# Substitutions in a minibinder against NusG

The target is the antitermination factor NusG from Flavobacteriaceae, or possibly one domain of it: MNWYVLYVKPQSEKKVASALEKLGVKVFCPTLEEVRVWSDRKKKIQVPLFKSYVFVCLPNTERQQVFAVPGVVRYLFWLGKPAVVRDEEIAAIQDWLSDEAVADVQVRTYTPGTEVKIAAGHFKGQKGIVQEVGRKRLKMVIKSLGVIVEARLKDLVK

The starting binder is a two-helix design of 70 residues: MTRAERIDLYMELVDENNDILMEFFARSDEATDRLYDGEISDEEYERLEAEVSREFDEFMERIREKVASQ

This is the structural model for those sequences.
């Protein structure tokens, strides 16, 4: 069982995730609530944290079933092999999104070939997270995706 | 042709057409950026995304038809 990454049709991340779940596939498609304002109206929507990605937990021998779902394009590849995300990385994102002390979770790409160094830090046992004193920021590099997941700590509760 | 061979052909066709696929994602990203920057209304954003979605579906259907013809 590994977490693989699917590249999916734009704006279909949640639909694809739902269809995969109906097939019995374990999926991870985290979303954020956003408020959009049209003139005098407010609208709450769920926006994928990772644009065009859906994570799936599958045995290596069962990776083909996802292609039955409309909107699945392909697996993301890293170094010539299907990209794999660690269980700890998935769990850390879930913990950040559910933690009231954590705000402004976002994902950005980083320049290929740039060495990204993270000092050892501790946030609820999560390794590879940088927490800078006075700035209160969390960072996690996911090399297999070429992304950095960032968040802000509100007021620290000791 | 086995199921595995059909999936391999599908993935080859997707790889061969990566530039076209990336243009769809770029158009969607641009529309999203313009919406958040206040340059376009929600109605115009939804129209742009619907155009991308329709063209994407047509393109992917052509790929699936090519695989099925083998």
């Amino acid at each position: 069982m590994n977490w693989y990454v699917l590249y999916v049709k734009p704006q279909s991340e949640k639909k694809v995730a739902s269809a995969l779940e109906k097939l019995g596939v374990k999926v991870f498609c985290p979303t954020l609530e956003e408020v959009r304002v049209w003139s005098d109206r407010k609208k709450k929507i769920q926006v994928p944290l990772f644009k065009s990605y859906v994570f799936v937990c599958l045995p290596n021998t069962e990776r083909q079933q996802v292609f039955a779902v409309p909107g699945v394009v392909r697996y993301l590849f890293w170094l010539g092999k299907p990209a794999v995300v660690r269980d700890e990385e998935i769990a850390a994102i879930q913990d950040w999104l559910s933690d009231e002390a954590v705000a402004d979770v976002q994902v950005r790409t980083y320049t290929p070939g740039t060495e990204v160094k993270i000092a050892a830090g501790h946030f609820k046992g999560q390794k590879g997270i940088v927490q800078e004193v006075g700035r209160k920021r969390l960072k996690m590099v996911i090399k297999s995706l070429g992304v950095i997941v960032e968040a802000r700590l509100k007021d620290l509760v000791k | 042709m086995t199921r595995a061979e059909r999936i391999d052909l599908y993935m080859e066709l997707v790889d061969e057409n990566n530039d076209i696929l990336m243009e769809f994602f770029a158009r969607s990203d641009e529309a999203t950026d313009r919406l958040y920057d206040g340059e376009i209304s929600d109605e115009e954003y939804e129209r742009l995304e619907a155009e991308v979605s329709r063209e994407f579906d047509e393109f992917m259907e052509r790929i699936r038809e090519k695989v099925a013809s083998q």

The target site includes helix residues Q64 and F67, strand residues Y7, V73 and R74, loops carrying K9, P10, Q11 and K51, and the stretch from E34 to S39. Every structure, gain, loss and tie described here is computed rather than measured.

Substitutions are always in the binder. Each mutant is compared with the parent, the best design so far, and is carried forward only if it does better.

## D15Q/F25W/F56E

Binder D15 forms a salt bridge with target R74. Binder F25 covers target Y7 through P10 and S52, while binder F56 rests on target K9, P10 and V73. Is this mutant predicted to bind more strongly?

No, far more weakly, and it cannot be placed reliably. Losing a charge pair, enlarging one ring and replacing another with an acid could each contribute.

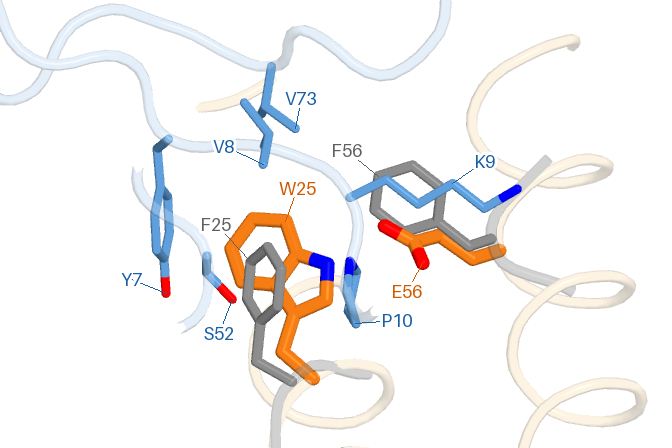
F25W and F56E overlaid on the parent's pose near target Y7, K9, P10 and V73, with old side chains gray, new ones orange and target residues blue. These views use one predicted model apiece and draw its polar contacts as dashes; the text goes by what most predictions agree on, which may be fewer bonds.

## A4S/L21F/F25K

Binder A4 and L21 only graze target Q64 and V73, respectively, whereas binder F25 lies across target Y7 through P10 and S52. Is predicted binding tightened or loosened?

Tightened, and this becomes the parent. Binder F21 lies against target Y7 and V73, its backbone hydrogen bonding to Y7. Binder K25 runs along target Y7, S52 and Y53 and bonds to the backbone of K51, while binder S4 still only grazes. The new ring and the lysine's long, polar-tipped chain probably outweigh the loss of salt bridges to target K51 and K43.

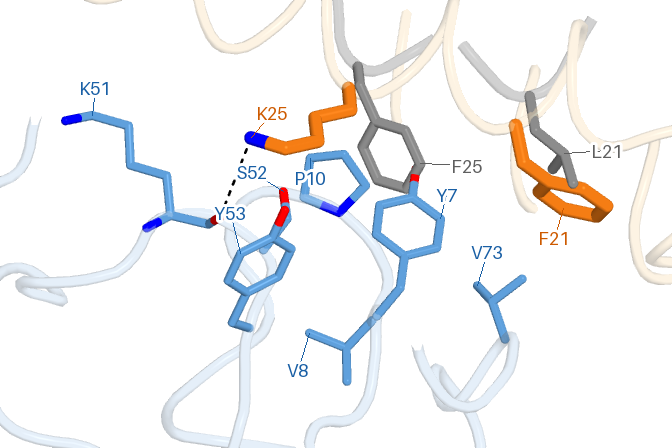
L21F and F25K beside target Y7, K51, S52, Y53 and V73.

## E49Q/F56H

Binder E49 leans on target Q11, and binder F56 on target K9, P10 and V73. Would this be a step backward in the model?

No, a step forward, and it is the new parent. Binder Q49 keeps target Q11, and binder H56 keeps K9. Binder V14 and M60 now meet target V73, and binder D15 pairs with target R74. The smaller ring may let the helices settle closer, though neither substitution is tested alone.

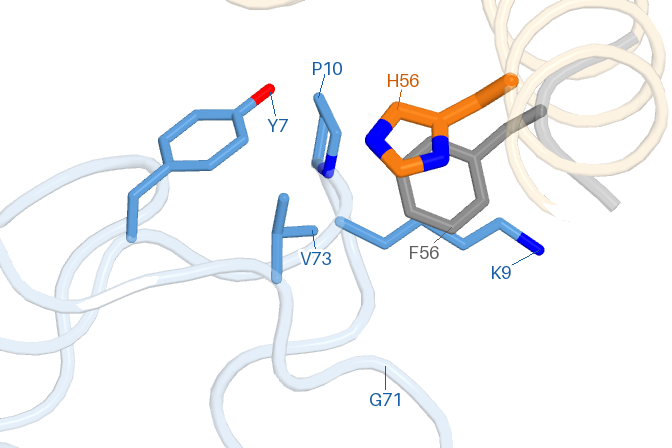
F56H with target Y7, K9, P10 and V73.

## V14A/D42Q/Y45H

Binder V14 touches target V73. Binder D42 just reaches target V37, and binder Y45 brushes target Q11 and R36. On predicted binding, is the call keep, cut or indifferent?

Keep: it improves, giving a new parent. Binder Q42 hydrogen bonds to target R36 and lies against R36 and W38, while binder A14 and H45 make only light contact. Elsewhere, binder S4 bonds to target Q64, and binder L35 meets target R36. Glutamine's extra reach plausibly helps, but the credit belongs to the set.

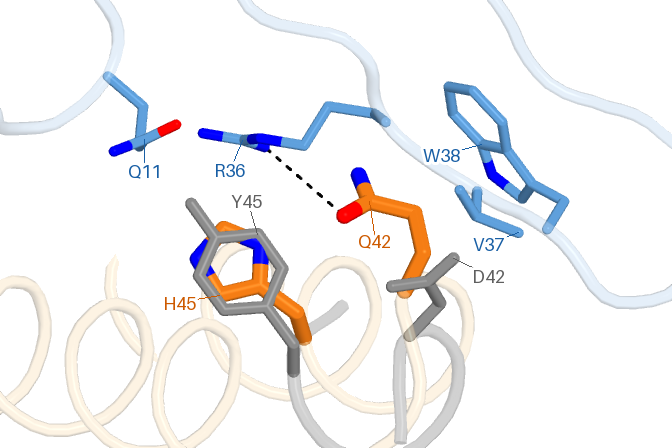
D42Q and Y45H near target Q11, R36 and W38.

## F21Y/L35V/Q42Y

Binder F21 sits on target Y7 and V73. Binder L35 and Q42 both meet target R36, and Q42 also touches target W38. Is this a stronger binder in the prediction?

No, a weaker one. Binder Y21 preserves the old contacts, but binder V35 falls short of the target. Binder Y42 trades the bond to target R36 for one to E34, and binder E43 and E46 lose bonds to target S39 and W38. The trouble seems to lie around this patch.

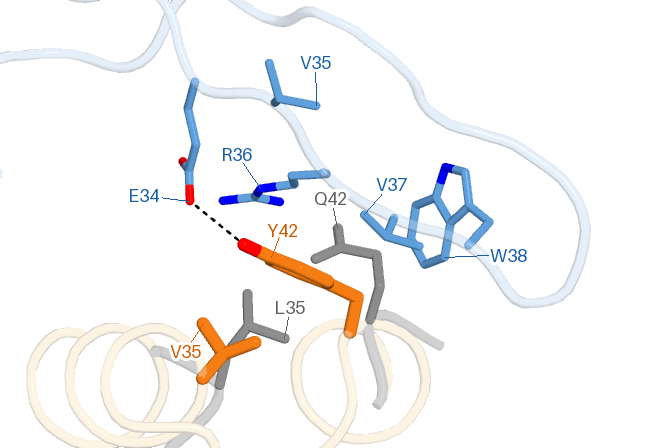
L35V and Q42Y beside target E34 through W38.

## S4M/T32H/S53W

Binder S4 and S53 hydrogen bond to target Q64 and K9, respectively, and binder T32 skims target Q11 and K51. Does modelled binding tighten or loosen?

It loosens sharply, leaving no dependable pose. All three side chains grow and both serine hydroxyls disappear, so crowding and lost hydrogen bonds are plausible causes.

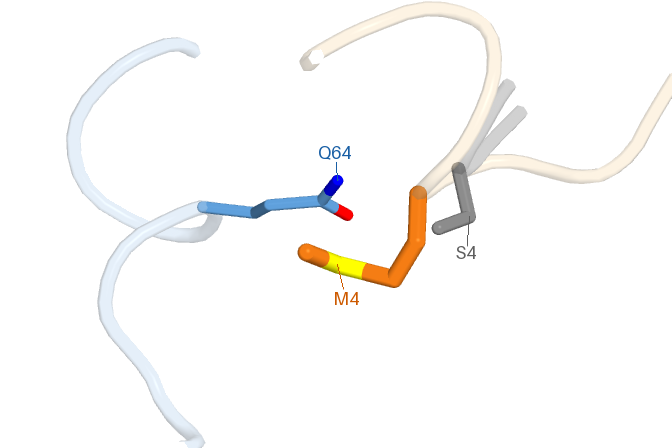
S4M overlaid on the parent's pose at target Q64.

## R3A/F21V/E43G

Binder R3 grazes target A68, and binder F21 covers target Y7 and V73. Binder E43 rests on target W38 and bonds to S39. Would the prediction count this as a step backward?

Yes, a large one. Binder A3 and G43 make no lasting contact, although binder V21 still reaches target Y7 and V73. Valine offers less surface than phenylalanine and glycine tends to destabilize helices, either of which may matter.

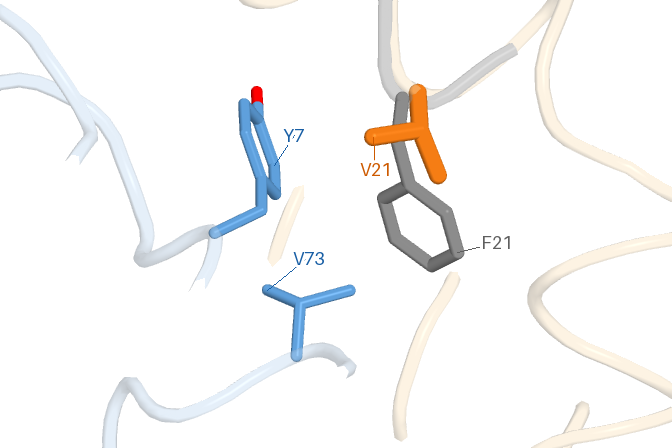
F21V with target Y7 and V73.

## Y36A/E43Q/M60I

Binder Y36 hydrogen bonds to target E34, binder E43 engages target W38 and S39, and binder M60 touches target V73. Keep, cut or indifferent?

Indifferent: predicted binding is about flat, so the parent stays. Binder I60 holds target V73, but binder A36 and Q43 let go, and binder Q42 loses its bond to target R36. These polar contacts appear individually dispensable, perhaps because water can replace them.

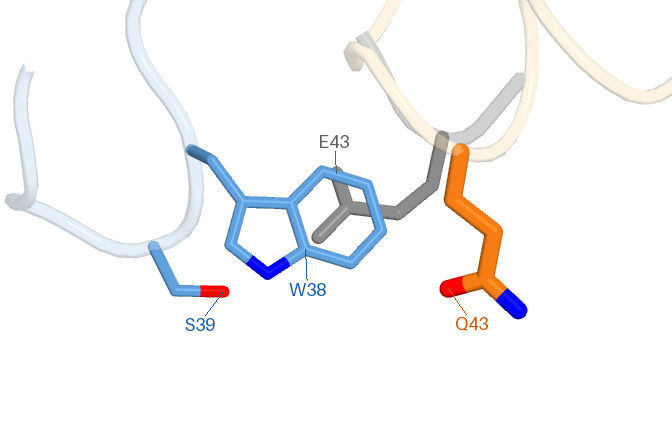
E43Q near target W38 and S39.

## Q49K/M60F

Binder Q49 lies against target Q11, and binder M60 against target V73. Is the mutant expected to bind more strongly?

No, much more weakly, with its placement uncertain. Lysine adds positive charge near a loop that already carries target K9, and a rigid ring may not fit where methionine and isoleucine do. Either could be responsible.

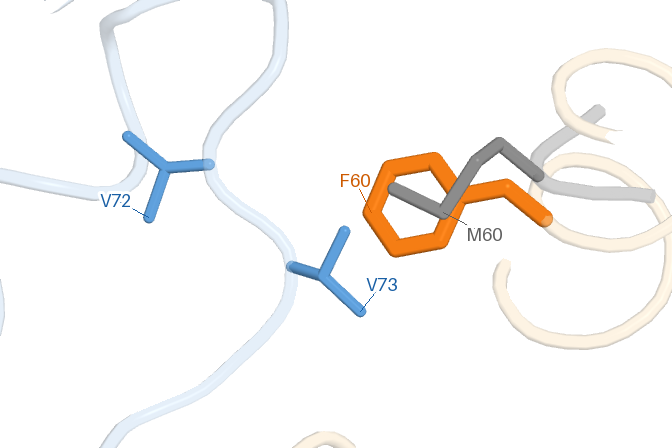
M60F beside target V72 and V73.

## I7L/F21R

Binder I7 nestles against target Q64 and F67, and binder F21 against target Y7 and V73. Is computed binding tightened or loosened?

Greatly loosened, and no trustworthy pose emerges. Arginine puts a charge on a largely nonpolar patch near target R74, making it the likelier cause, although leucine's different branching may contribute.

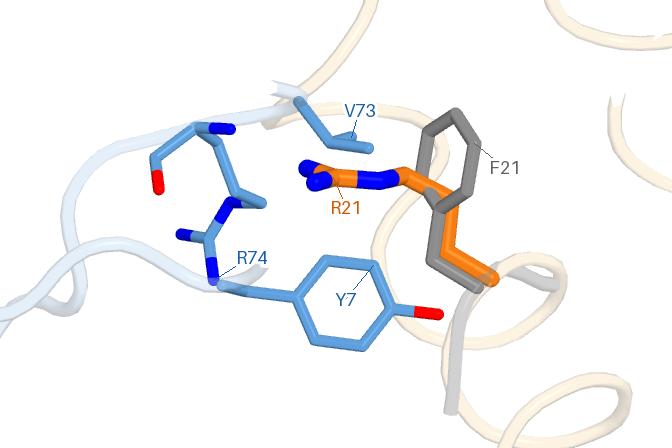
F21R overlaid on the parent's pose near target Y7, V73 and R74.

## F21K/D29L

Binder F21 covers target Y7 and V73, while binder D29 only brushes target K51. Is this a step backward for predicted binding?

Yes, a long one, and the model finds no settled arrangement. A positive charge again replaces the ring, which suggests that this patch prefers nonpolar cover. Removing the acid near target K51 could add to the cost.

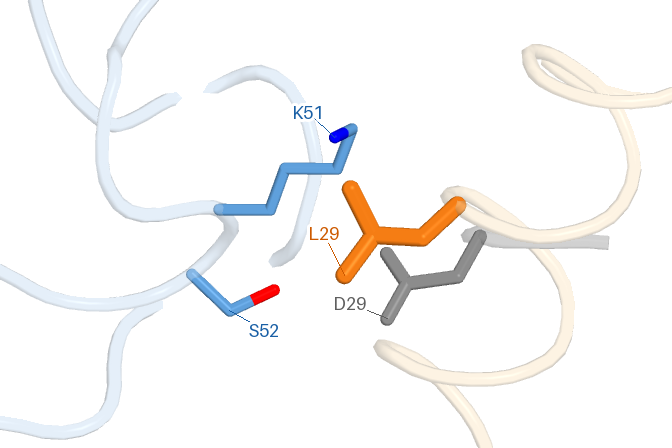
D29L overlaid on the parent's pose beside target K51 and S52.

## Y10W/Y36N

Binder Y10 lies on target F67 and hydrogen bonds to the backbone of V72 and V73. Binder Y36 bonds to target E34. What is the call: keep, cut or indifferent?

Indifferent, since modelled binding hardly moves and the parent stands. Binder W10 retains target F67 and the bond to V73, so its ring and NH seem to substitute for tyrosine. Binder N36 only skims target E34, again suggesting that this contact is optional.

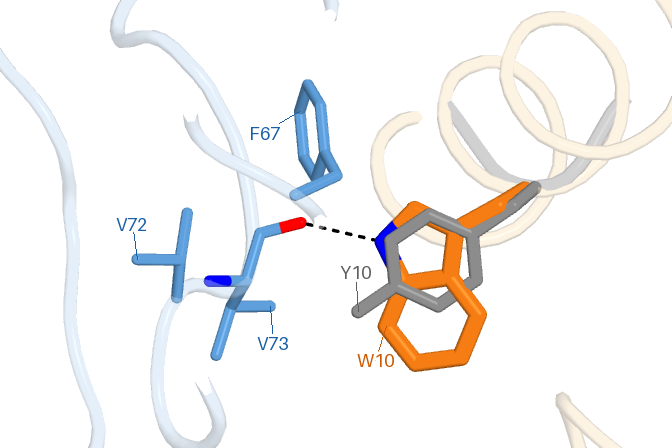
Y10W with target F67, V72 and V73.

## D29S/Q42K/E43D

Binder D29 grazes target K51. Binder Q42 engages target R36 and W38, and binder E43 engages target W38 and S39. Does this make a stronger predicted binder?

No, a far weaker one. Binder S29 still grazes, K42 keeps only target W38, and D43 has no lasting contact. Binder K25, L35 and E46 also lose interactions. Since E43Q is tolerated, repulsion between binder K42 and target R36 is a reasonable suspect.

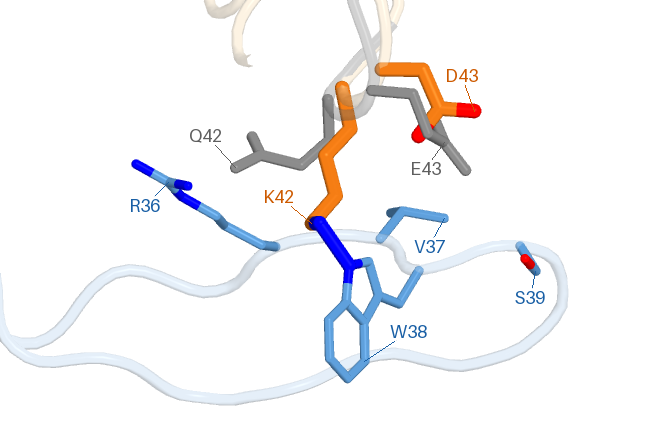
Q42K and E43D beside target R36 through S39.

## I7L/L35Y/E43V

Binder I7 contacts target Q64 and F67, binder L35 contacts target R36, and binder E43 contacts target W38 and S39. Does the model show binding tightened or loosened?

Loosened. Binder L7 keeps both partners, but nearby S4 loses its bonds to target Q64. Binder Y35 and V43 find no lasting partner. Small losses at both ends of the interface may add up.

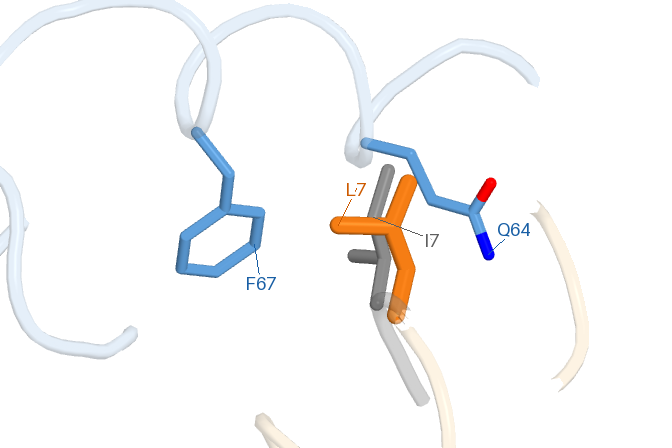
I7L with target Q64 and F67.

## R3A/F21E/M22I

Binder R3 just reaches target A68. Binder F21 and M22 both lie against target Y7, and F21 also covers target V73. Would predicted binding take a step backward?

Yes, a big one, with no reliable placement. An acid at binder position 21 fares as poorly as the bases, pointing to lost nonpolar cover more than the sign of the charge. Each of those mutants carries other substitutions, however.

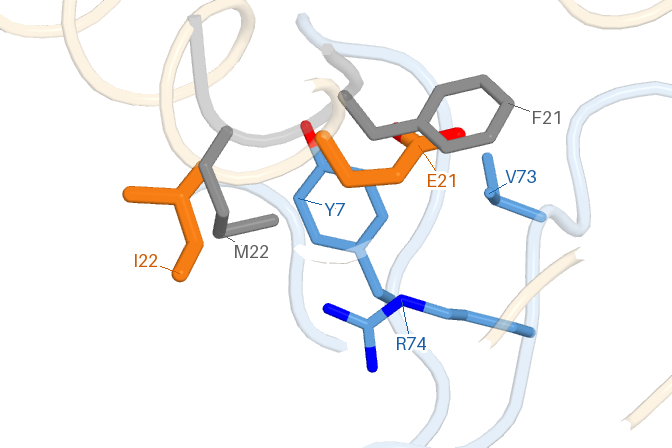
F21E and M22I overlaid on the parent's pose near target Y7, V73 and R74.

## I7T/S28G/Q49G

Binder I7 rests on target Q64 and F67, binder S28 on target P10, and binder Q49 on target Q11. Keep, cut or indifferent?

Cut, as computed binding falls steeply. Binder T7 retains its partners, but binder G28 loses target P10 and binder G49 scarcely reaches target Q11. Threonine is less hydrophobic than isoleucine, and a glycine in each helix may loosen the scaffold.

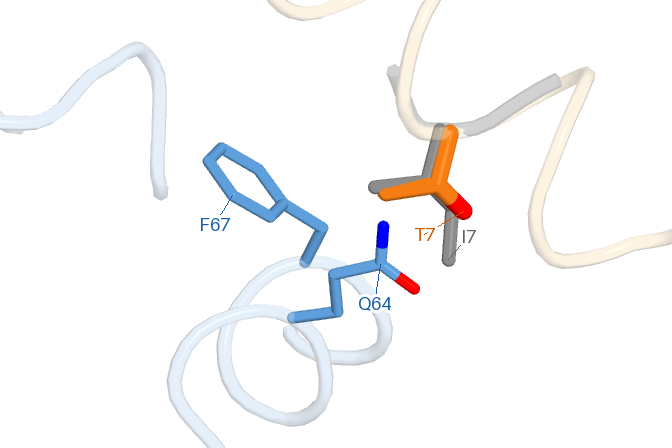
I7T beside target Q64 and F67.

## Y10S/M11Q/T32S

Binder Y10 and M11 share target F67, and Y10 also bonds to the target backbone at V72 and V73. Binder T32 skims target Q11 and K51. Is stronger binding predicted?

No, it is about the same, and the parent remains. Binder S10 loses contact and S32 still skims. The new binder Q11 touches target F67 and R74 and bonds to the backbone of Y75, which may offset the missing tyrosine.

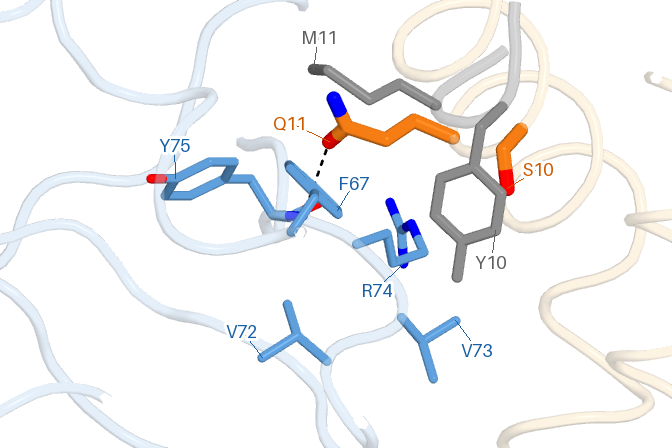
Y10S and M11Q near target F67 and V72 through Y75.

## M22Y/S53E/H56Q

Binder M22 touches target Y7, and binder S53 bonds to target K9. In this parent, binder H56 bonds to target Y7 and rests on K9. Is binding expected to tighten or loosen?

To loosen greatly, with the pose left in doubt. Although glutamate could in principle pair with target K9, two larger side chains and a lost ring may disrupt the fit around target Y7 and K9.

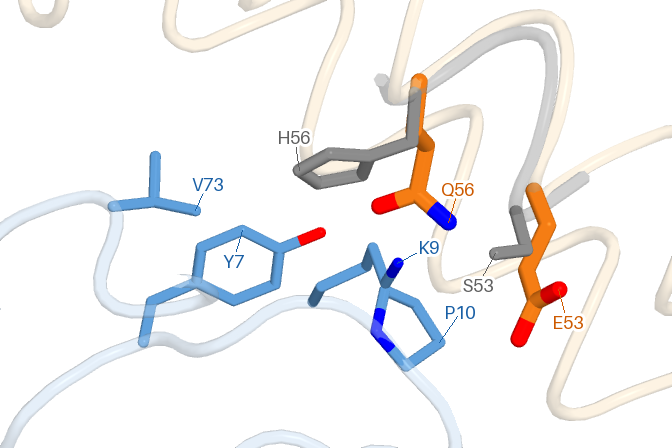
S53E and H56Q overlaid on the parent's pose near target Y7, K9, P10 and V73.

## Q42W/H56Q

Binder Q42 bonds to target R36 and touches W38, while binder H56 engages target Y7 and K9. Is this a step backward in the model?

Yes, a large one. Binder W42 still lies on target R36 and W38 but loses the hydrogen bond, and binder Q56 only brushes its neighbors. Both H56Q mutants fare badly, hinting that the ring matters, though neither isolates it.

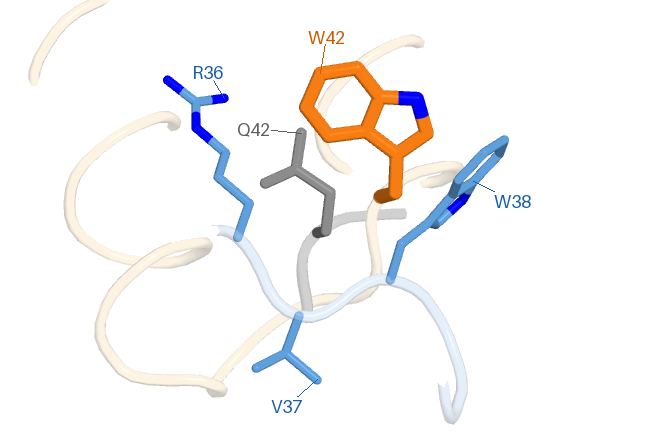
Q42W with target R36, V37 and W38.

## What the target wants

The best design carries A4S/V14A/L21F/F25K/D42Q/Y45H/E49Q/F56H. It is predicted to bind far better than the start, with a confidently modelled interface: MTRSERIDLYMELADENNDIFMEFKARSDEATDRLYDGEISQEEHERLQAEVSREHDEFMERIREKVASQ

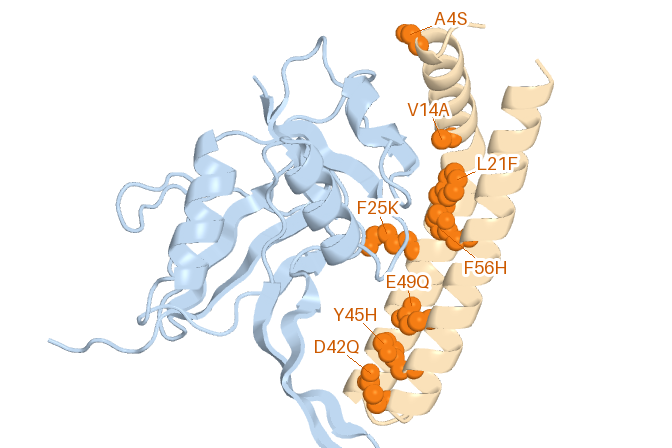
The final complex, with the target pale blue, the binder pale orange and side chains that differ from the start as orange spheres.

Because substitutions come in groups, preferences at single positions are inferences. At the center, the predictions favor covering target Y7 and V73 with phenylalanine at binder position 21, supported by binder M22, K25 and M60. Around target K9 they favor histidine at binder position 56, with binder S53 as a small hydrogen-bonding partner and binder D57 as a countercharge. Binder D15 likewise pairs with target R74.

At one end, the favored design sets binder S4 and the hydrophobic I7 against target Q64 and F67. At the other, it sets binder L35 and a neutral, polar Q42 against target R36 and W38. Binder position 36 is forgiving, and position 10 accepts tryptophan, or serine alongside M11Q.

The predictions argue against charge at binder position 21, lysine or large rings at 42, glutamate or glutamine at 56, and glycine within the helices.